Minibinder variants against an Actinomycetes oxidoreductase molybdopterin-binding domain-containing protein

Sequence of the target, an oxidoreductase molybdopterin-binding domain-containing protein (possibly a single domain of it): MAGQTVTPLRPSNLLAPRDPEPGTAGTRQGLPINRSAAAAGVDAAELTSPDWRLTVVGEREDRLSLDALRALPQRTERLPIACVEGWSASAEWTGVRLADLVERVGAGDGASVRVVSAQRSGGYRVMEMPAAYVRDPLTLLALRLNGEVLSLDHGFPARIIAPNRPGVWQTKWVARIEVPR

Starting binder and first reference: DEEEFLREVFKMAAETFDRLKQMKSSKERRAYAKESTEDIVEFAAREGYTLTEEDVRDMLFGL

Modelled complex:
Amino acid sequence: MAGQTVTPLRPSNLLAPRDPEPGTAGTRQGLPINRSAAAAGVDAAELTSPDWRLTVVGEREDRLSLDALRALPQRTERLPIACVEGWSASAEWTGVRLADLVERVGAGDGASVRVVSAQRSGGYRVMEMPAAYVRDPLTLLALRLNGEVLSLDHGFPARIIAPNRPGVWQTKWVARIEVPR
Amino acid sequence: DEEEFLREVFKMAAETFDRLKQMKSSKERRAYAKESTEDIVEFAAREGYTLTEEDVRDMLFGL
């Protein structure tokens, strides 16, 4: 009861068929794809390499493999899906709290961050996330969508989920998070 | 410059997003999103940048 939110949303799995192979380009995972990995110009080989690392840098530098990220404390949040058809469906996102990642490298409560995507085209390869968004306990570096590893088109290996924020704050294919000194 | 351009686009996208959240019908949301998308694409062009409708949908919804 306490963990269940009554929402106006219909079952999220009715928005698009799920694909069985996470990390594969073109899969939908039960959600629409507004901008694919191909459209964003990402290098799928780079993103799926076992050598892939997320760089988080502030006073210290942390370079985290996907396995290392999965070993950190995980949170799961069920959130409404924003789209032109309305906020009538939901999705479940699982990942690492962004605040926890930035704390590891020396960020204080007042720190904003720069988030850098591996995308090569589109409007914002780099964005600055305000400190208030960073501190929001619902802001995640998401690794899974609806219980499955993210598809490439939904941001594999990792993406920002910032509930109640527009997509400009929800970077896909995150390569680097920088805390200003 | 590009940094100032992006700040204004983020503002436009955030304002559009907030308005869409307040709308009751999908018909209203589609109409407003279409108008706002056209406005953002036109603004980018005036500033010497190219944004597609796909880019704008990503800015709004993040899917």

All structures and binding outcomes here are computed, not measured in a laboratory.

1. Following Asp55Glu, in the binder's third helix, the complex shows improved predicted binding. Asp55 forms a salt bridge with target Arg35. Glu55 keeps it, packs against target Arg35 and Tyr124, and adds hydrogen bonds with Tyr124 and the backbone of target Gly122. The extra methylene probably lets the acid reach more partners. Binder Asp58 also gains a salt bridge with target Lys172. This candidate becomes the reference.

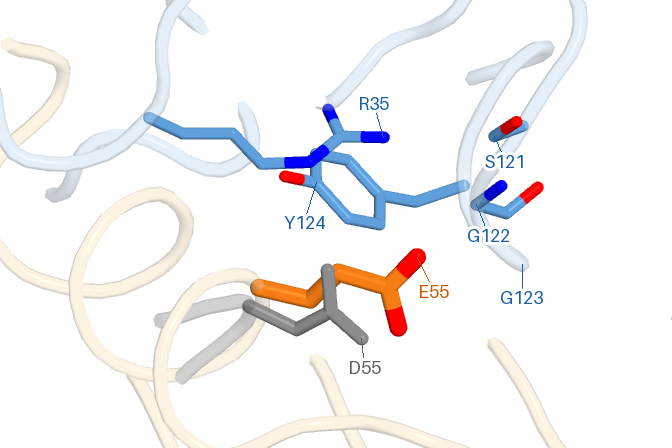
Asp55Glu, with the old side chain in gray, the new one in orange, and target residues including Arg35, Gly122 and Tyr124 in blue. Each close-up shows one of several predicted models, with close polar atoms joined by dashes; the text goes by what most predictions agree on, which may be fewer bonds.

2. Leu63Pro vs. the reference: predicted binding is far weaker. At the binder's C-terminus, Leu63 rests against target Pro32 and His154, while its backbone hydrogen-bonds to target Asn34, Arg35 and Lys172. The proline variant cannot be placed reliably on the target. Proline has no amide hydrogen and restricts the backbone, which plausibly spoils a tail held largely through its main chain.

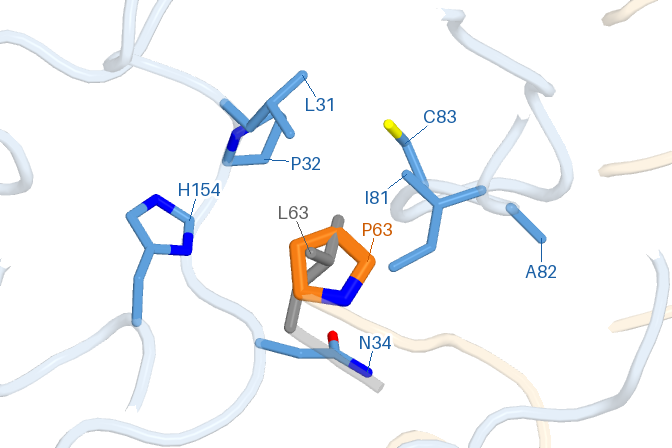
Leu63Pro, with target residues including Pro32, Asn34 and His154.

3. The Phe17Leu variant is predicted to bind the target less tightly than the reference does. From the first helix, binder Phe17 spreads across target Ala82, Trp87, Asn164, Arg165 and Pro166, whereas leucine reaches only Pro166. Binder Ala14, Leu20 and Lys21 also lose contacts with target tryptophans, despite some gains in the other helices. A smaller hydrophobic group seems unable to replace the broad ring.

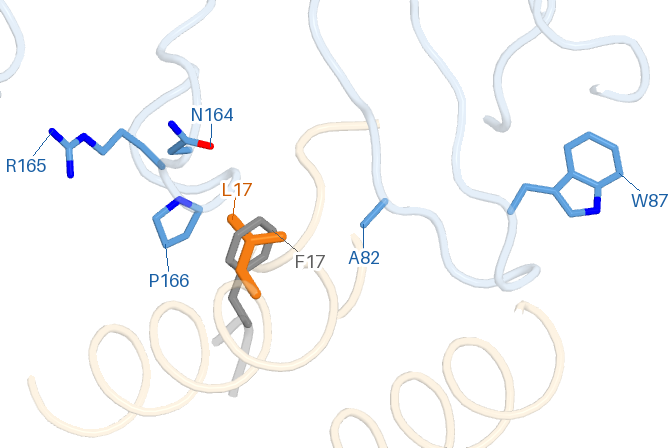
Phe17Leu, with target Ala82, Trp87, Asn164, Arg165 and Pro166.

4. The call for Leu51Ala is that predicted binding is sharply down. Binder Leu51, in the loop before the third helix, only grazes target Gly123, yet the alanine variant has no dependable bound model. That contact does not explain so large a loss. The leucine may instead support the binder's own fold.

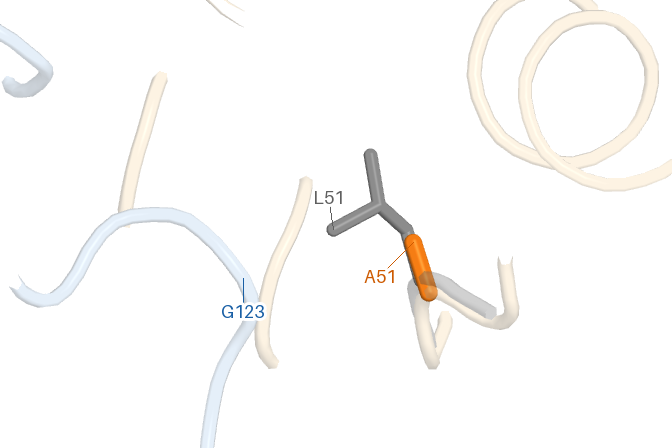
Leu51Ala overlaid on the reference pose, with target Gly123.

5. The binder receives Met59Gly, and the predicted outcome for binding is a steep decline. In the third helix, Met59 lies against target Tyr124 and Val168 and makes main-chain hydrogen bonds with target Gly167 and Val168. With glycine, the binder's placement is uncertain. Removing the side chain takes away its packing and probably loosens the backbone that supplies those bonds.

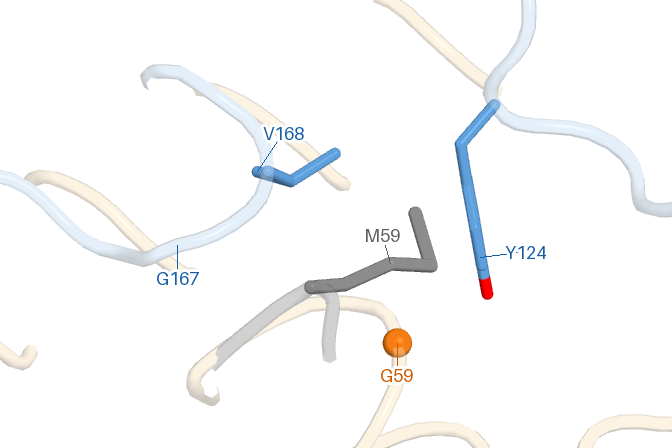
Met59Gly, with target Tyr124, Gly167 and Val168.

6. If Arg57Ile is applied to the binder, binding is expected to stay roughly flat. Arginine at this third-helix position touches target Asn34, and isoleucine does the same. The contact appears to need no positive charge. The reference keeps Arg57.

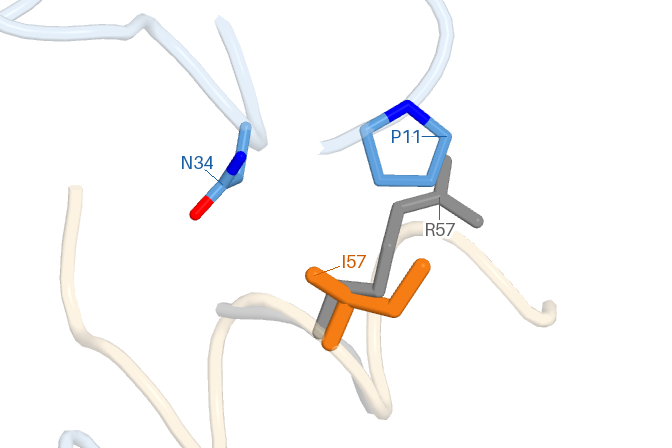
Arg57Ile, with target Pro11 and Asn34.

7. Following Glu55Lys, the complex shows severely impaired predicted binding. Binder Glu55 pairs with target Arg35 and hydrogen-bonds to target Gly122 and Tyr124, while the lysine variant yields no trustworthy bound structure. Both acids tried here form the salt bridge, so the likely cause is that a positive side chain turns attraction to Arg35 into repulsion.

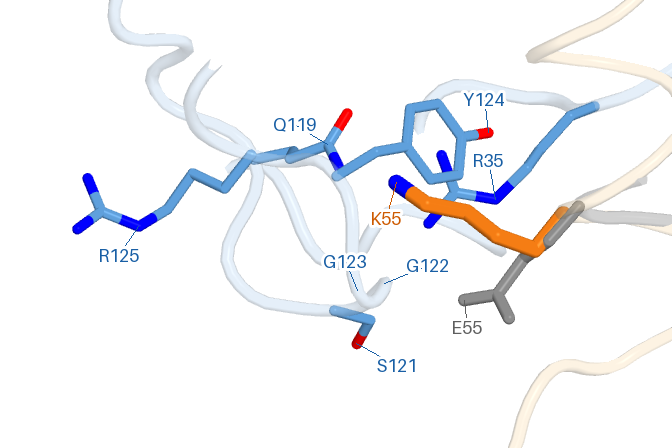
Glu55Lys overlaid on the reference pose, with target residues including Arg35, Gly122, Tyr124 and Arg125.

8. Arg57Tyr vs. the reference: predicted binding is about equivalent. Tyrosine sits against target Asn34, just as arginine does. Charged, branched and aromatic side chains all fare similarly, which suggests that this contact is undemanding about chemistry. The substitution is not carried forward.

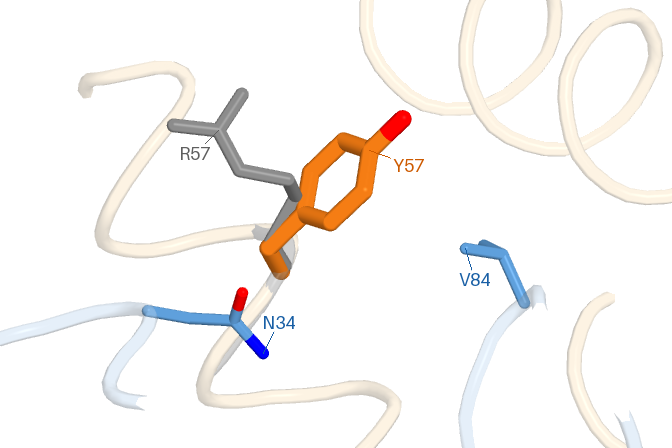
Arg57Tyr, with target Asn34 and Val84.

9. The complex between the target and the Met59Gln variant is modelled as less tight than that of the reference. Glutamine keeps contact with target Tyr124 and picks up target Arg35, but loses methionine's packing against target Val168 and its backbone bonds to Gly167 and Val168. The binder shifts, giving up contacts with target Trp87 and gaining others, including a salt bridge from its Asp18 to target Arg165. A polar amide seems a poor match for a site that suits a long nonpolar chain.

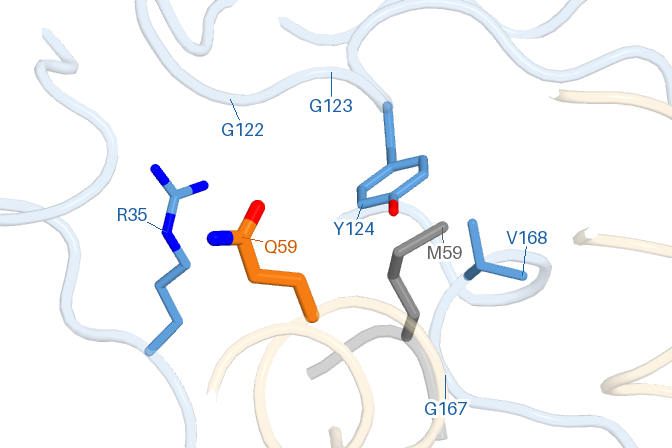
Met59Gln, with target residues including Arg35, Tyr124, Gly167 and Val168.

10. For Phe17Lys, the call is that predicted binding is down. Of the target patch covered by phenylalanine, lysine retains only Pro166, as leucine does. Binder Ala14 and Leu20 again lose their tryptophan contacts, and binder Arg29 loses a hydrogen bond to the backbone of target Val84. Since neutral and charged replacements both fall short, the missing ring is the likelier cause than the added charge.

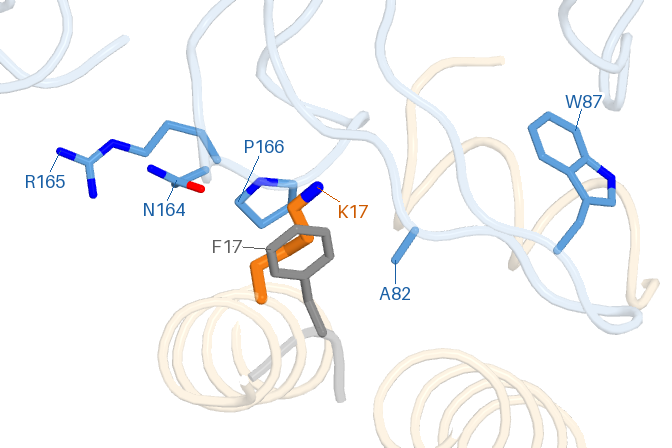
Phe17Lys, with target Ala82, Trp87, Asn164, Arg165 and Pro166.

11. Asp58Pro is made in the binder's third helix, and the predicted outcome for binding is an improvement. Asp58 forms salt bridges with target Arg35 and Lys172 and a hydrogen bond with target Tyr124. Proline gives these up but still nestles against Arg35 and Tyr124. Binder Phe17 and Lys21 now reach target Leu15, and binder Arg29 reaches target Ala16, while some contacts with target Trp87 and Asn164 disappear. The local contacts do not explain the gain, though proline may hold the neighbouring backbone in a favorable shape. This candidate becomes the reference.

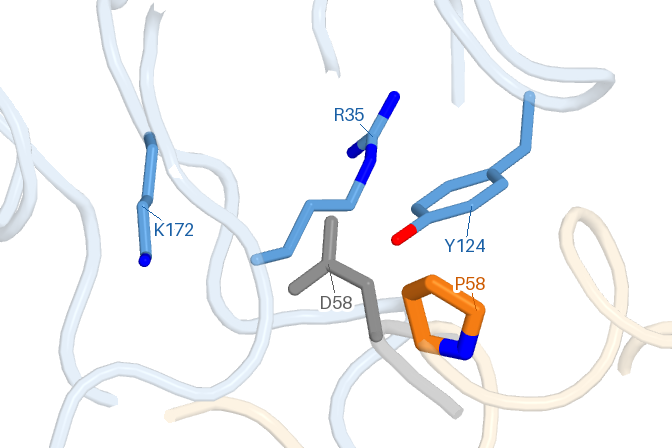
Asp58Pro, with target Arg35, Tyr124 and Lys172.

12. If Ala13Val is applied to the binder, binding is expected to go up. Ala13, in the first helix, makes no consistent contact with the target, while valine reaches target Pro166. Binder Met59 also gains packing against target Val168, although binder Phe10 loses target Tyr124. The added methyl groups probably fill a small gap beside the nonpolar proline ring. The reference now includes Val13.

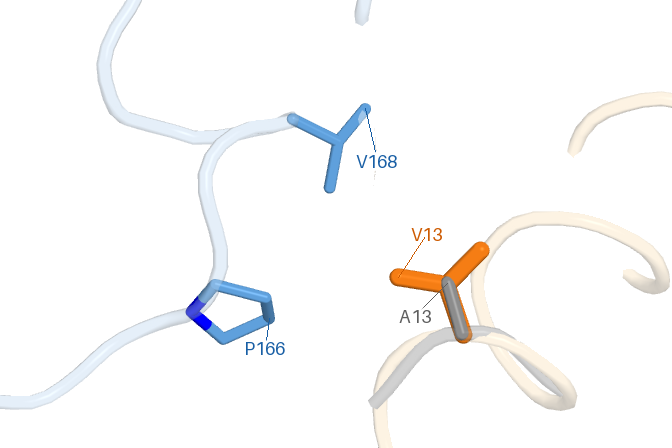
Ala13Val, with target Pro166 and Val168.

13. Following Val13Gln, predicted binding in the complex is greatly impaired. Binder Val13 leans on target Pro166, but with glutamine no reliable arrangement of the two proteins emerges. The longer, polar side chain may crowd the space or bury an amide without hydrogen-bond partners, problems that neither alanine nor valine would pose.

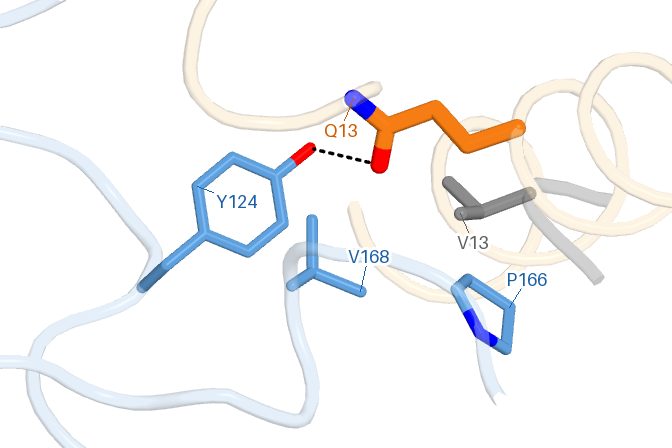
Val13Gln, with target Tyr124, Pro166 and Val168.

14. Leu6Gln vs. the reference: computed binding is essentially equivalent. Leu6, early in the binder's first helix, has no lasting target contact. Glutamine adds a hydrogen bond to the backbone of target Val126, and binder Pro58 gains contact with target Tyr124. The new bond may do little more than replace one with water. The reference keeps Leu6.

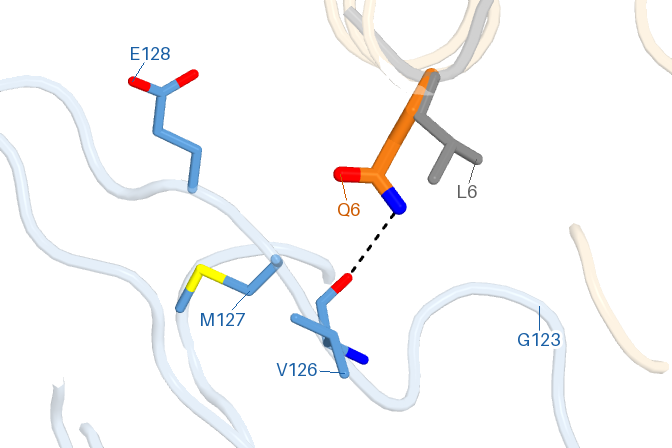
Leu6Gln, with target Gly123, Val126, Met127 and Glu128.

15. The Arg7Ile variant is predicted to bind the target far less tightly than the reference does. Binder Arg7, in the first helix, forms a salt bridge with target Glu128, on a strand. Isoleucine makes no stable contact, and renewed packing of binder Phe10 against target Tyr124 does not compensate. The charge pair probably anchors this end of the helix.

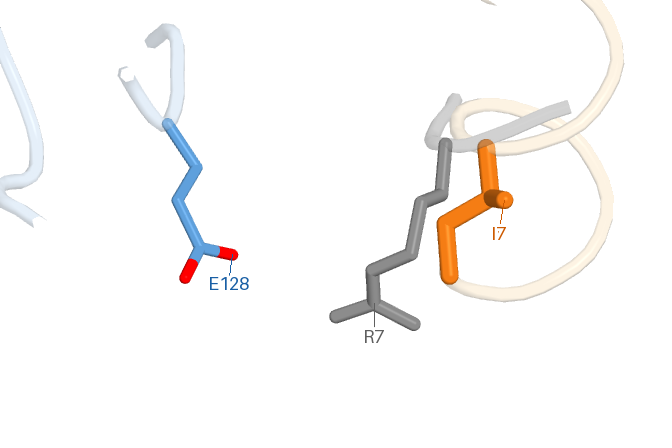
Arg7Ile, with target Glu128.

The best design overall is candidate 12, Ala13Val+Asp55Glu+Asp58Pro. Its predicted binding is far better than that of the starting binder, and its interface is modelled with confidence.

Final sequence: DEEEFLREVFKMVAETFDRLKQMKSSKERRAYAKESTEDIVEFAAREGYTLTEEEVRPMLFGL

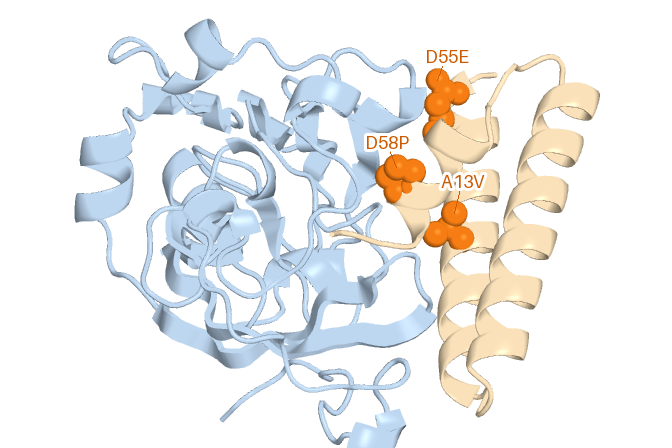
The whole final complex, with the target in pale blue, the binder in pale orange, and side chains that differ from the start as orange spheres.

The predictions favor a binder that holds this target mainly through its first helix and its C-terminal stretch. The first helix does best with a positive Arg7 facing target Glu128, a compact nonpolar Val13 against target Pro166, and an aromatic Phe17 spanning target Leu15, Ala82, Arg165 and Pro166. Binder Phe10 and Phe61 also pack into the interface, but no candidate tests them.

Toward the C-terminus, the predictions favor Glu55 and Pro58 near target Arg35, although Glu55 is not among the final model's contacts. They also favor a long nonpolar Met59 against target Tyr124 and Val168, and a terminal Leu63 that both packs and offers backbone hydrogen bonds. Binder Leu51 is worth keeping despite its slight contact, while binder positions 6 and 57 tolerate the substitutions tried. The changes to avoid in the binder are a positive charge at 55, loss of the charge at 7 or the ring at 17, glutamine at 13 or 59, alanine at 51, glycine at 59, and proline at 63.